# A Helical Minibinder on a PIN Domain Nuclease

The target is a PIN domain nuclease of a toxin-antitoxin system from Moraxellaceae. The surface covered by the binder is mixed: leucines and a phenylalanine form greasy patches, while asparagine, glutamine, lysine, arginine and acidic residues supply polar and charged groups around them.

Target sequence: MKLLLDTHTALWLFNHHEHLSANVKALLLDENNSLHISIASVWEVAIKNSLGKLSDFSGGLQAFLSAIQRSQIELVPIAVKHIQLIESLPFIHRDPFDRLLIATAQSNTMTILTADANIQKYDVKWQW

Starting binder, 64 residues: MREFKGPLKTRREKIRTIWDFKDITKKKARGEEIDFERFFELLRTHAVTYGGKDEAFLRSLLSQ

This is the structural model for those sequences.
Amino acid sequence: MKLLLDTHTALWLFNHHEHLSANVKALLLDENNSLHISIASVWEVAIKNSLGKLSDFSGGLQAFLSAIQRSQIELVPIAVKHIQLIESLPFIHRDPFDRLLIATAQSNTMTILTADANIQKYDVKWQW
Amino acid sequence: MREFKGPLKTRREKIRTIWDFKDITKKKARGEEIDFERFFELLRTHAVTYGGKDEAFLRSLLSQ
């Protein structure tokens, strides 16, 4: 499976694996799955750091990016086709980061690893 | 002298090492007894696999 981690799942992978479900842990360790994190999540982490909310990555955004690269997790850029899909998404909630993650997952046939009930309301594949 | 193990190759091994290292460092921070040989092996494996600033930091801990 192609797996897309939401922002919380990505942070928990590196710092709080006790917060991951048993199912998500198994999916992350399965070598047949490819792991992906969106640039949208990188942007959200930068915001959290600027607000003083990123205590687990004392090196800030660079430490987060380095952890992604070293763990063989692919960064997914924001593409025009992802933005085009946002126009057709229902307004179930208004979080722009989540809506971009959903569009990315739909466009690339990815399954989102997320505990977020708002994301889970969309017509998108997800696991937890 | 123990056999030198090269960098971890698989994503499973890399992720597992991160989790094991976080577990043992959290135990140490709480003042719990830890298996020092396990701790040292995780430090070594992590430094070989990830390198860079993490390696320099881990080496400074070993010199204490």

The binder's first helix carried most of the modelled interface. Its Arg11 side chain hydrogen-bonded to the backbone of the target's Asp30 and Asn33. Ile15, Ile18 and Trp19 covered target Leu13, Phe14 and Leu29, and Lys22, Asp23 and Lys26 reached Asn15, His17 and Glu18. Farther along the binder, Tyr50 and Asp54 met the target's Arg70.

Every structure and outcome here was computed by a prediction model; none has been tested at the bench.

## R12D/K14E/I15D/K26Q

Four substitutions fell on helix 1. Arg12 had lain against target Leu29, with its backbone hydrogen-bonded to Glu31; Lys14 rested on Gln72, and Ile15 on Leu13 and Leu29. Lys26 paired with Glu18 and hydrogen-bonded to the backbone of Asn15.

For mutant R12D/K14E/I15D/K26Q, target binding was predicted to be diminished, and the working design stayed as it was. The model found no reliable placement for the variant. One likely factor was Asp15, which would set a charge against two leucines.

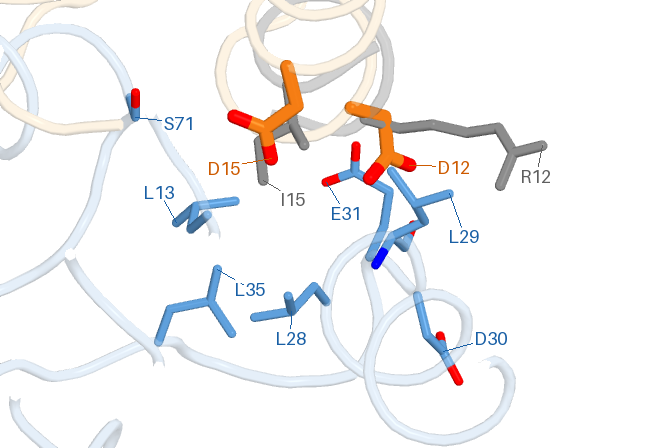
R12D and I15D, gray before and orange after, near the target's Leu13, Leu29 and Glu31 in blue, with the variant laid onto the earlier pose. Only one of the repeated predictions is pictured each time, with dashes for its possible hydrogen bonds; the text goes by what most predictions agree on, which may be fewer bonds.

## R11E/R12L

This variant changed two neighboring arginines. Arg11 held the backbone of target Asp30 and Asn33 through its side chain and lay on Glu31 and Leu35, while its own backbone hydrogen-bonded to Glu31 and Gln72. Arg12 covered Leu29.

In simulations of the complex, R11E/R12L was predicted to bind less favorably than the working design, which was retained. No dependable set of contacts emerged. Glu11 probably suffered from repulsion, since the target's Asp30 and Glu31 are also acidic.

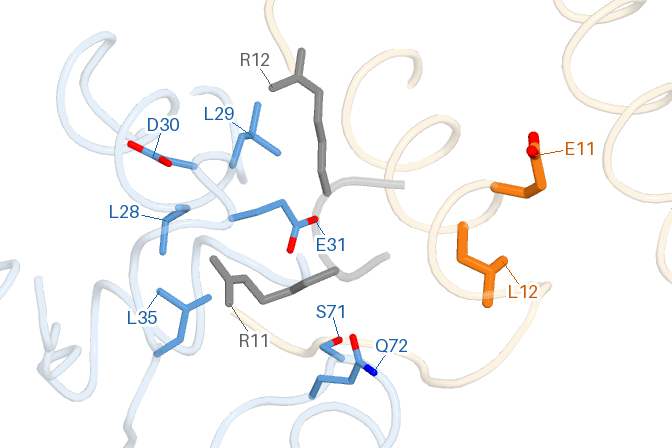
R11E and R12L beside the target's Leu29, Asp30, Glu31 and Leu35, with the variant laid onto the earlier pose.

## R11K/K14I/K26I

Here Arg11 became lysine, which kept its positive charge, while Lys14 and Lys26 became isoleucine. The originals touched, respectively, the Asp30–Leu35 stretch and Gln72; Gln72 alone; and Asn15 with Glu18.

Engagement of the target was predicted to wane, so the substitutions were dropped. The binder's position was again uncertain. Ile26 could not have kept the salt bridge to Glu18, a plausible part of the loss, though the three changes cannot be separated.

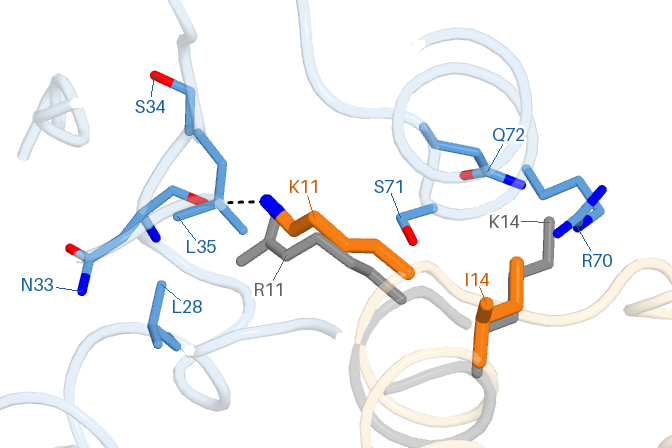
R11K and K14I near the target's Asn33, Leu35 and Gln72.

## I18F/K22E/K26R/D54F

Ile18 had rested on target Phe14, and Lys22 had hydrogen-bonded to Asn15. Lys26 bridged to Glu18, and Asp54, in a loop, formed a salt bridge with Arg70. The substitutions brought a larger ring, a reversed charge, a swap of one basic residue for another, and a ring in place of an acid.

With I18F/K22E/K26R/D54F, association with the target seemed, by prediction, to deteriorate, and the working design was unchanged. No trustworthy pose was obtained. Phe54 would have given up the ionic partnership with Arg70, which may have contributed.

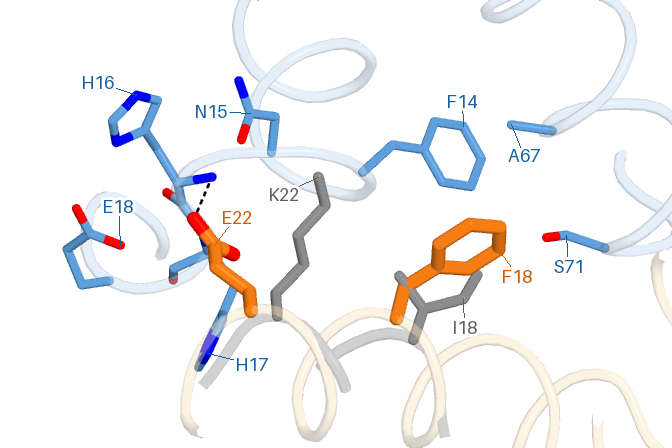
I18F and K22E near the target's Phe14, Asn15 and His17.

## R11L/R16K

Leucine replaced Arg11, with its network around Asp30, Glu31 and Asn33. Lysine replaced Arg16, which had only a marginal contact with target Leu29.

All told, the R11L/R16K variant was predicted to bind the target more weakly; neither substitution was kept. The model could not place it convincingly. Leu11 has no polar side-chain group to replace arginine's hydrogen bonds, a likely handicap.

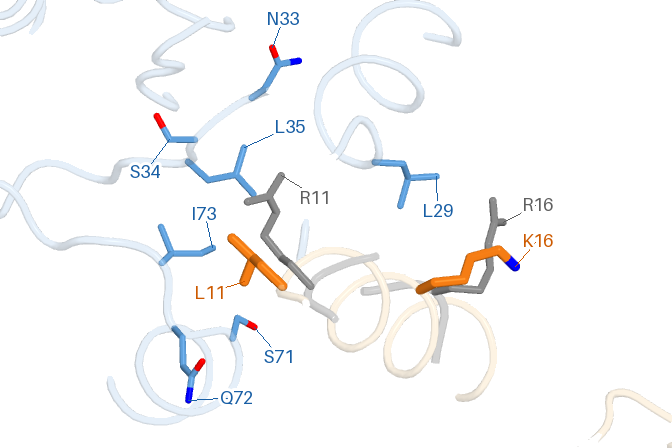
R11L and R16K near the target's Leu29, Asn33 and Leu35.

## S60F

A single substitution was made in helix 3, where Ser60 had no lasting contact with the target.

S60F on the target: a probable improvement, and a large one by prediction. It became the working design. Phe60 settled against target Phe14, Asn15, Phe57 and Ala63. Elsewhere, the binder's Lys14 gained a hydrogen bond to Gln72, and Ala56 came to rest on Gln62. Because this change stood alone, the gain can be credited to it, probably through the nonpolar surface its ring buried.

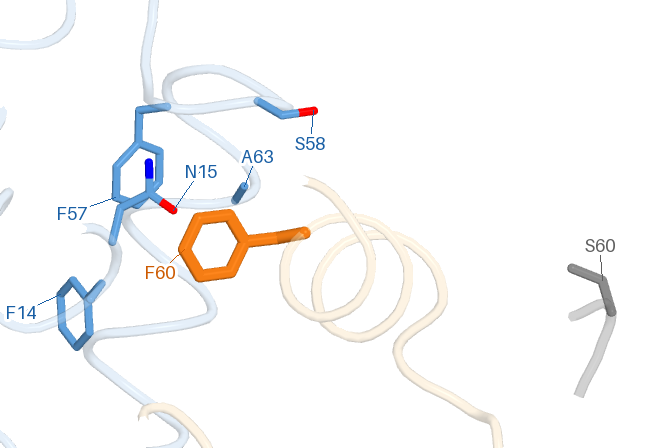
S60F at the target's Phe14, Asn15, Phe57 and Ala63, with the old binder laid onto the new pose.

## K9N/Y50F

Lys9, in a loop, had grazed target Gln72. Tyr50, in helix 2, had lain on Arg70, and its change to phenylalanine removed only a hydroxyl.

For mutant K9N/Y50F, target binding was predicted to be greatly diminished, and the working design stood. The new pose was too uncertain to read. The earlier contacts do not explain so large a drop from such modest changes.

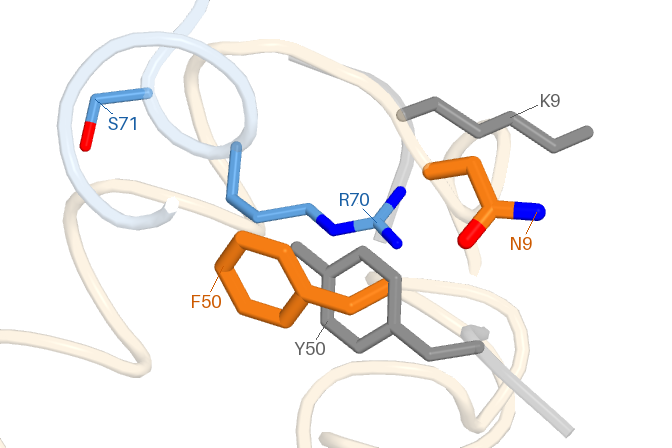
K9N and Y50F near the target's Arg70 and Ser71, with the variant laid onto the earlier pose.

## R16I/W19H/K26R

Arg16 now rested on target Leu29. Trp19 covered Leu13, His17, Lys25 and Leu29, and its side chain hydrogen-bonded to the backbone of Leu13. Lys26 reached Asn15, His16 and Glu18. The three became isoleucine, histidine and arginine.

In simulations of the complex, R16I/W19H/K26R was predicted to bind far less favorably than the working design, which was kept. No firm interface could be assigned. His19 is smaller and more polar than tryptophan, so it probably covered the leucines poorly.

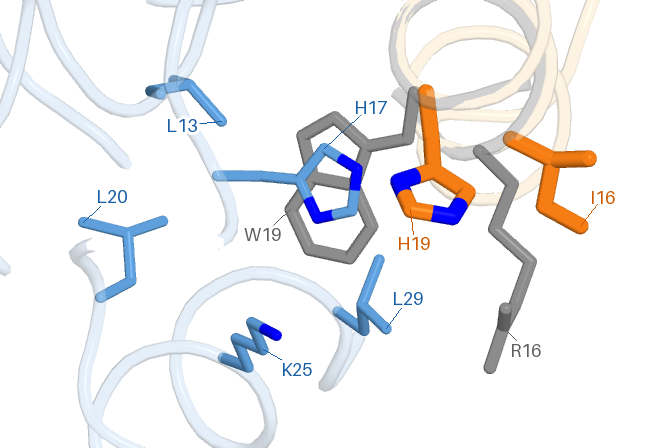
R16I and W19H near the target's Leu13, His17, Lys25 and Leu29, with the variant laid onto the earlier pose.

## R12W/A56I

Tryptophan replaced Arg12, which touched target Leu29 and met Glu31 through its backbone. Isoleucine replaced Ala56, which lay on Gln62.

Engagement of the target was predicted to persist, about unchanged, and the pair was not carried forward. Trp12 kept both earlier contacts and added packing on Glu31; Ile56 reached Ala63 as well as Gln62. Lys9 gained a backbone hydrogen bond to Gln72, but Lys14 lost its own bond there. These gains and losses may have offset one another.

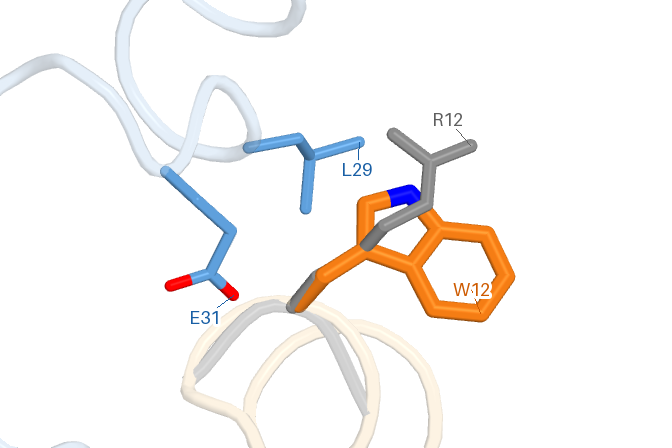
R12W beside the target's Leu29 and Glu31.

## A56F

Position 56 was then changed alone, from alanine to phenylalanine, again starting from a small side chain against target Gln62.

With A56F, association with the target seemed, by prediction, to hold at about the same level, and alanine remained in the working design. Phe56 still touched only Gln62. The larger ring found no new partner, which probably explains the lack of gain.

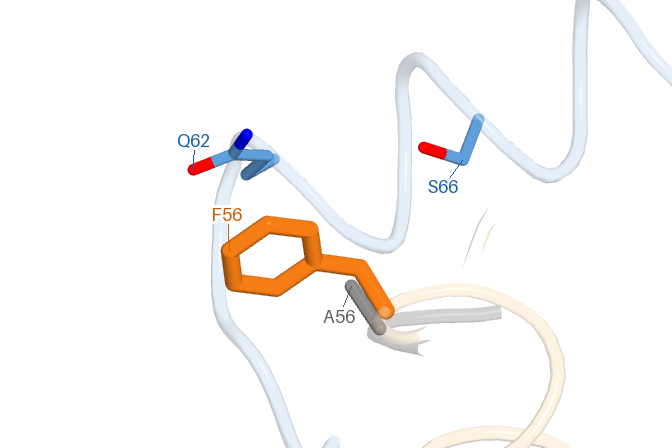
A56F near the target's Gln62 and Ser66.

## R11F/I15T/F57H

Arg11 still held the Asp30–Asn33 region and now also reached the backbone of target Leu28. Ile15 covered Leu13 and Leu29, and Phe57 lay over Ser66, Ala67 and Arg70. Phenylalanine, threonine and histidine took their places.

All told, the R11F/I15T/F57H variant was predicted to bind the target much more weakly, and it was set aside. No settled arrangement appeared. Phe11 could not supply arginine's side-chain hydrogen bonds, one likely cause among three changes.

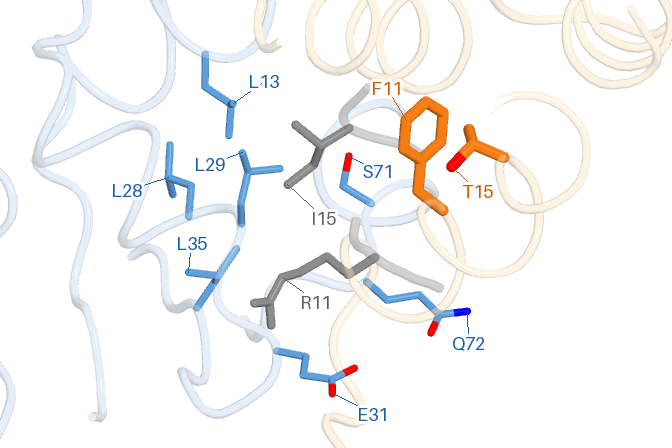
R11F and I15T near the target's Leu13, Leu29, Glu31 and Leu35.

## R16E/A56I

Glutamate replaced Arg16, which rested on target Leu29, and isoleucine replaced Ala56 on Gln62.

R16E/A56I on the target: a probable improvement by prediction, and the new working design. Glu16 kept the contact with Leu29, while Ile56 touched both Gln62 and Ala63. The added nonpolar contact at Ala63 may have helped, but the pair does not show which substitution mattered.

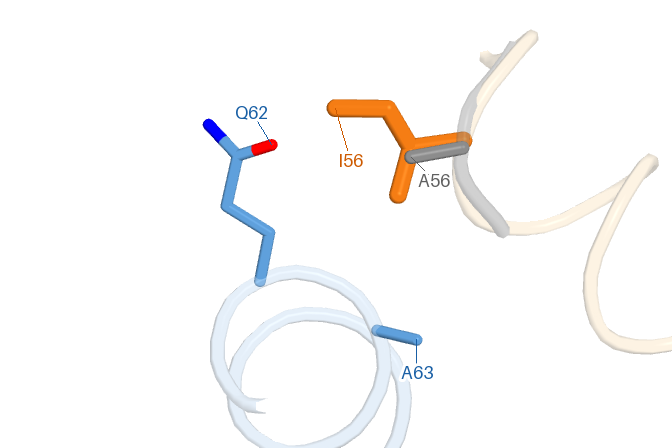
A56I beside the target's Gln62 and Ala63.

## R11Y/R12L

Tyrosine replaced Arg11, which hydrogen-bonded to the backbone of target Leu28, Asp30 and Asn33 and lay on Leu35, Ser71 and Gln72. Leucine replaced Arg12 over Leu29.

For mutant R11Y/R12L, target binding was predicted to be greatly diminished, leaving the working design in place. The contacts could not be resolved. Tyr11 has a polar hydroxyl but no positive charge, which may have suited this acidic stretch poorly.

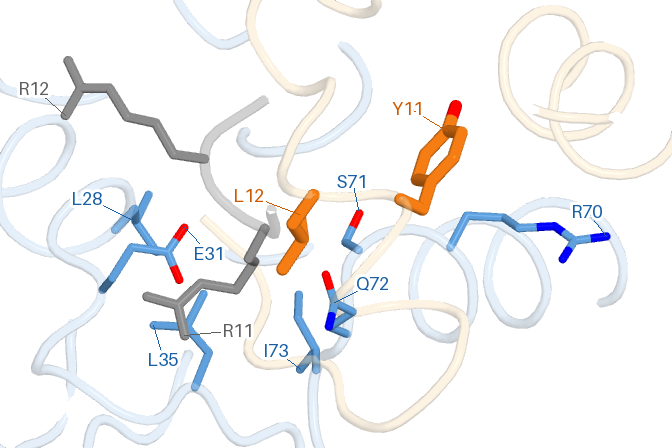
R11Y and R12L near the target's Leu28, Glu31, Leu35 and Gln72, with the variant laid onto the earlier pose.

## T17A/K26R/T45A/A47L

Of these four residues, only Lys26 touched the target, through Asn15, His16 and Glu18. Thr17, Thr45 and Ala47 had no steady contact.

In simulations of the complex, T17A/K26R/T45A/A47L was predicted to bind more favorably than the working design, and all four substitutions were adopted. Arg26 kept its hold on Asn15 but lost the links to His16 and Glu18; Asp54 added packing on Arg70. The contacts leave the gain largely unexplained.

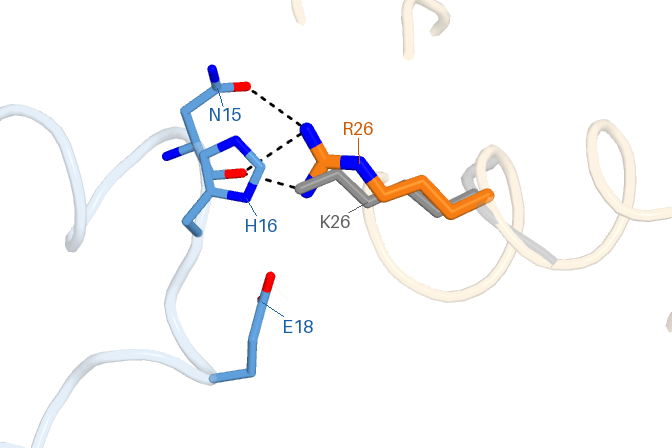
K26R near the target's Asn15, His16 and Glu18.

## M1P/E3I/F4W

Three substitutions fell in the binder's opening loop, where Met1, Glu3 and Phe4 all lay away from the target.

Engagement of the target was predicted to intensify, and the variant became the working design. None of the new residues made steady contact, and Ile15 lost its packing on target Leu13. The interface therefore offers no direct reason for the gain.

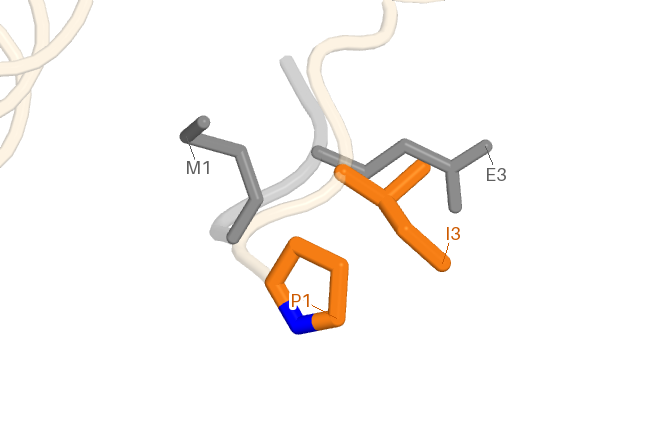
M1P and E3I in the binder's first loop, with no target residue close enough to be drawn.

## E33P/H46L

Glu33, in a loop, and His46, in helix 2, also had no steady contact with the target. Proline and leucine replaced them.

With E33P/H46L, association with the target seemed, by prediction, to deteriorate severely, and the working design was retained. The new residues remained clear of the target. Arg12 gained packing on Glu31 and Ile15 regained Leu13, but Lys14 lost its hydrogen bond to Gln72 and Lys22 its packing on Asn15. These mixed shifts do not account for the size of the fall.

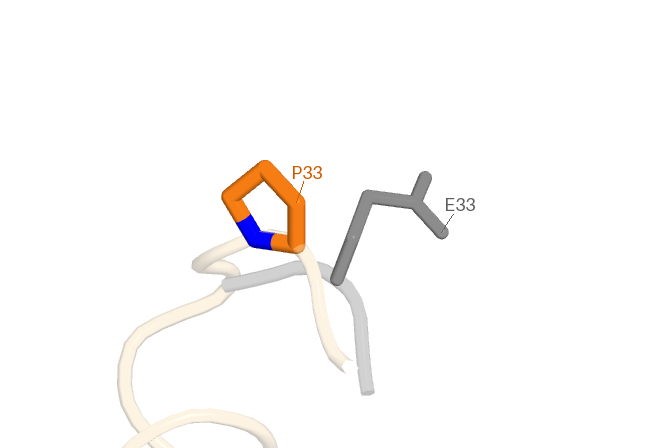
E33P in a binder loop, with no target residue close enough to be drawn.

## I15V/R26L/F60L

Ile15 lay on target Leu29, Arg26 hydrogen-bonded to Asn15, and Phe60 covered Phe14, Asn15, Phe57 and Ala63. Valine and two leucines replaced them.

All told, the I15V/R26L/F60L variant was predicted to bind the target much more weakly, and it was not carried forward. The model gave no usable pose. Leu26 could not hydrogen-bond to Asn15 through its side chain, and this probably contributed.

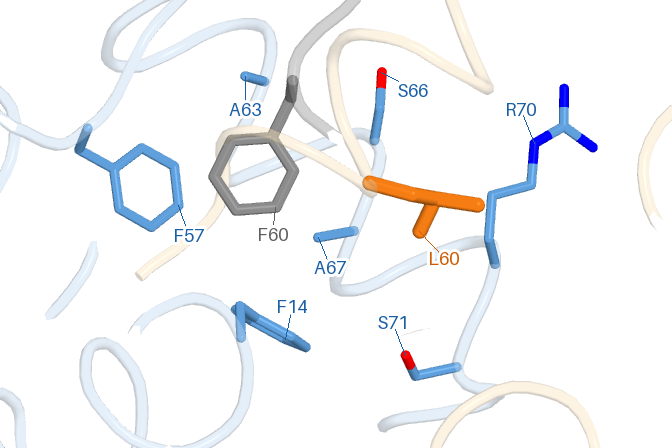
F60L near the target's Phe14, Phe57 and Ala63, with the variant laid onto the earlier pose.

## The final design

The overall best was the design that carried M1P/E3I/F4W on top of the earlier accepted substitutions. It was predicted to be far better than the start, with a confident modelled interface.

Final binder: PRIWKGPLKTRREKIEAIWDFKDITRKKARGEEIDFERFFELLRAHLVTYGGKDEIFLRFLLSQ

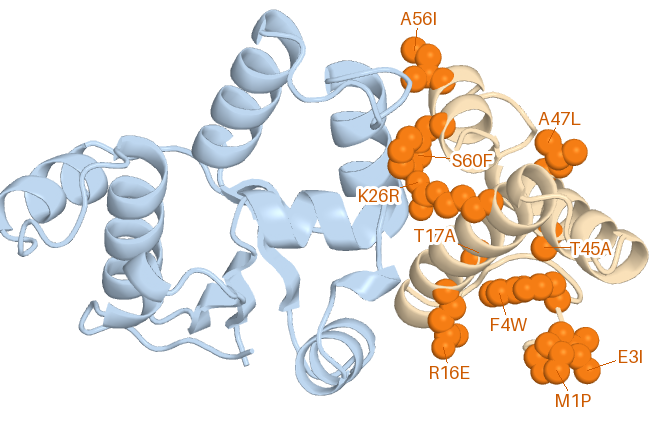
The whole final complex, target pale blue and binder pale orange, with side chains that differ from the start shown as orange spheres.

## What this target wants from a binder

The predictions favor an aromatic ring at position 60, set against the target's Phe14, Phe57 and Ala63. Phenylalanine there gave a large gain on its own; leucine appeared only in a failed combination, so its separate cost is unknown.

Position 11 favors arginine beside Asp30, Glu31 and Asn33. Glutamate, lysine, leucine, phenylalanine and tyrosine all accompanied losses, though always with other changes. Position 12 was more forgiving: tryptophan was tolerated in one pair.

Isoleucine at 15 and tryptophan at 19 suit the patch around Leu13 and Leu29, and polar replacements there are best avoided. Position 16 accepted glutamate. At 26, a basic residue able to hydrogen-bond to Asn15 is favored over glutamine, isoleucine or leucine, although arginine appeared in both failed and successful combinations. Near Arg70, Tyr50, Asp54 and Phe57 are worth keeping.

Position 56 can hold a larger nonpolar side chain, but size alone brought no gain. Residues away from the interface also deserve care: substitutions there accompanied both predicted gains and a severe predicted loss.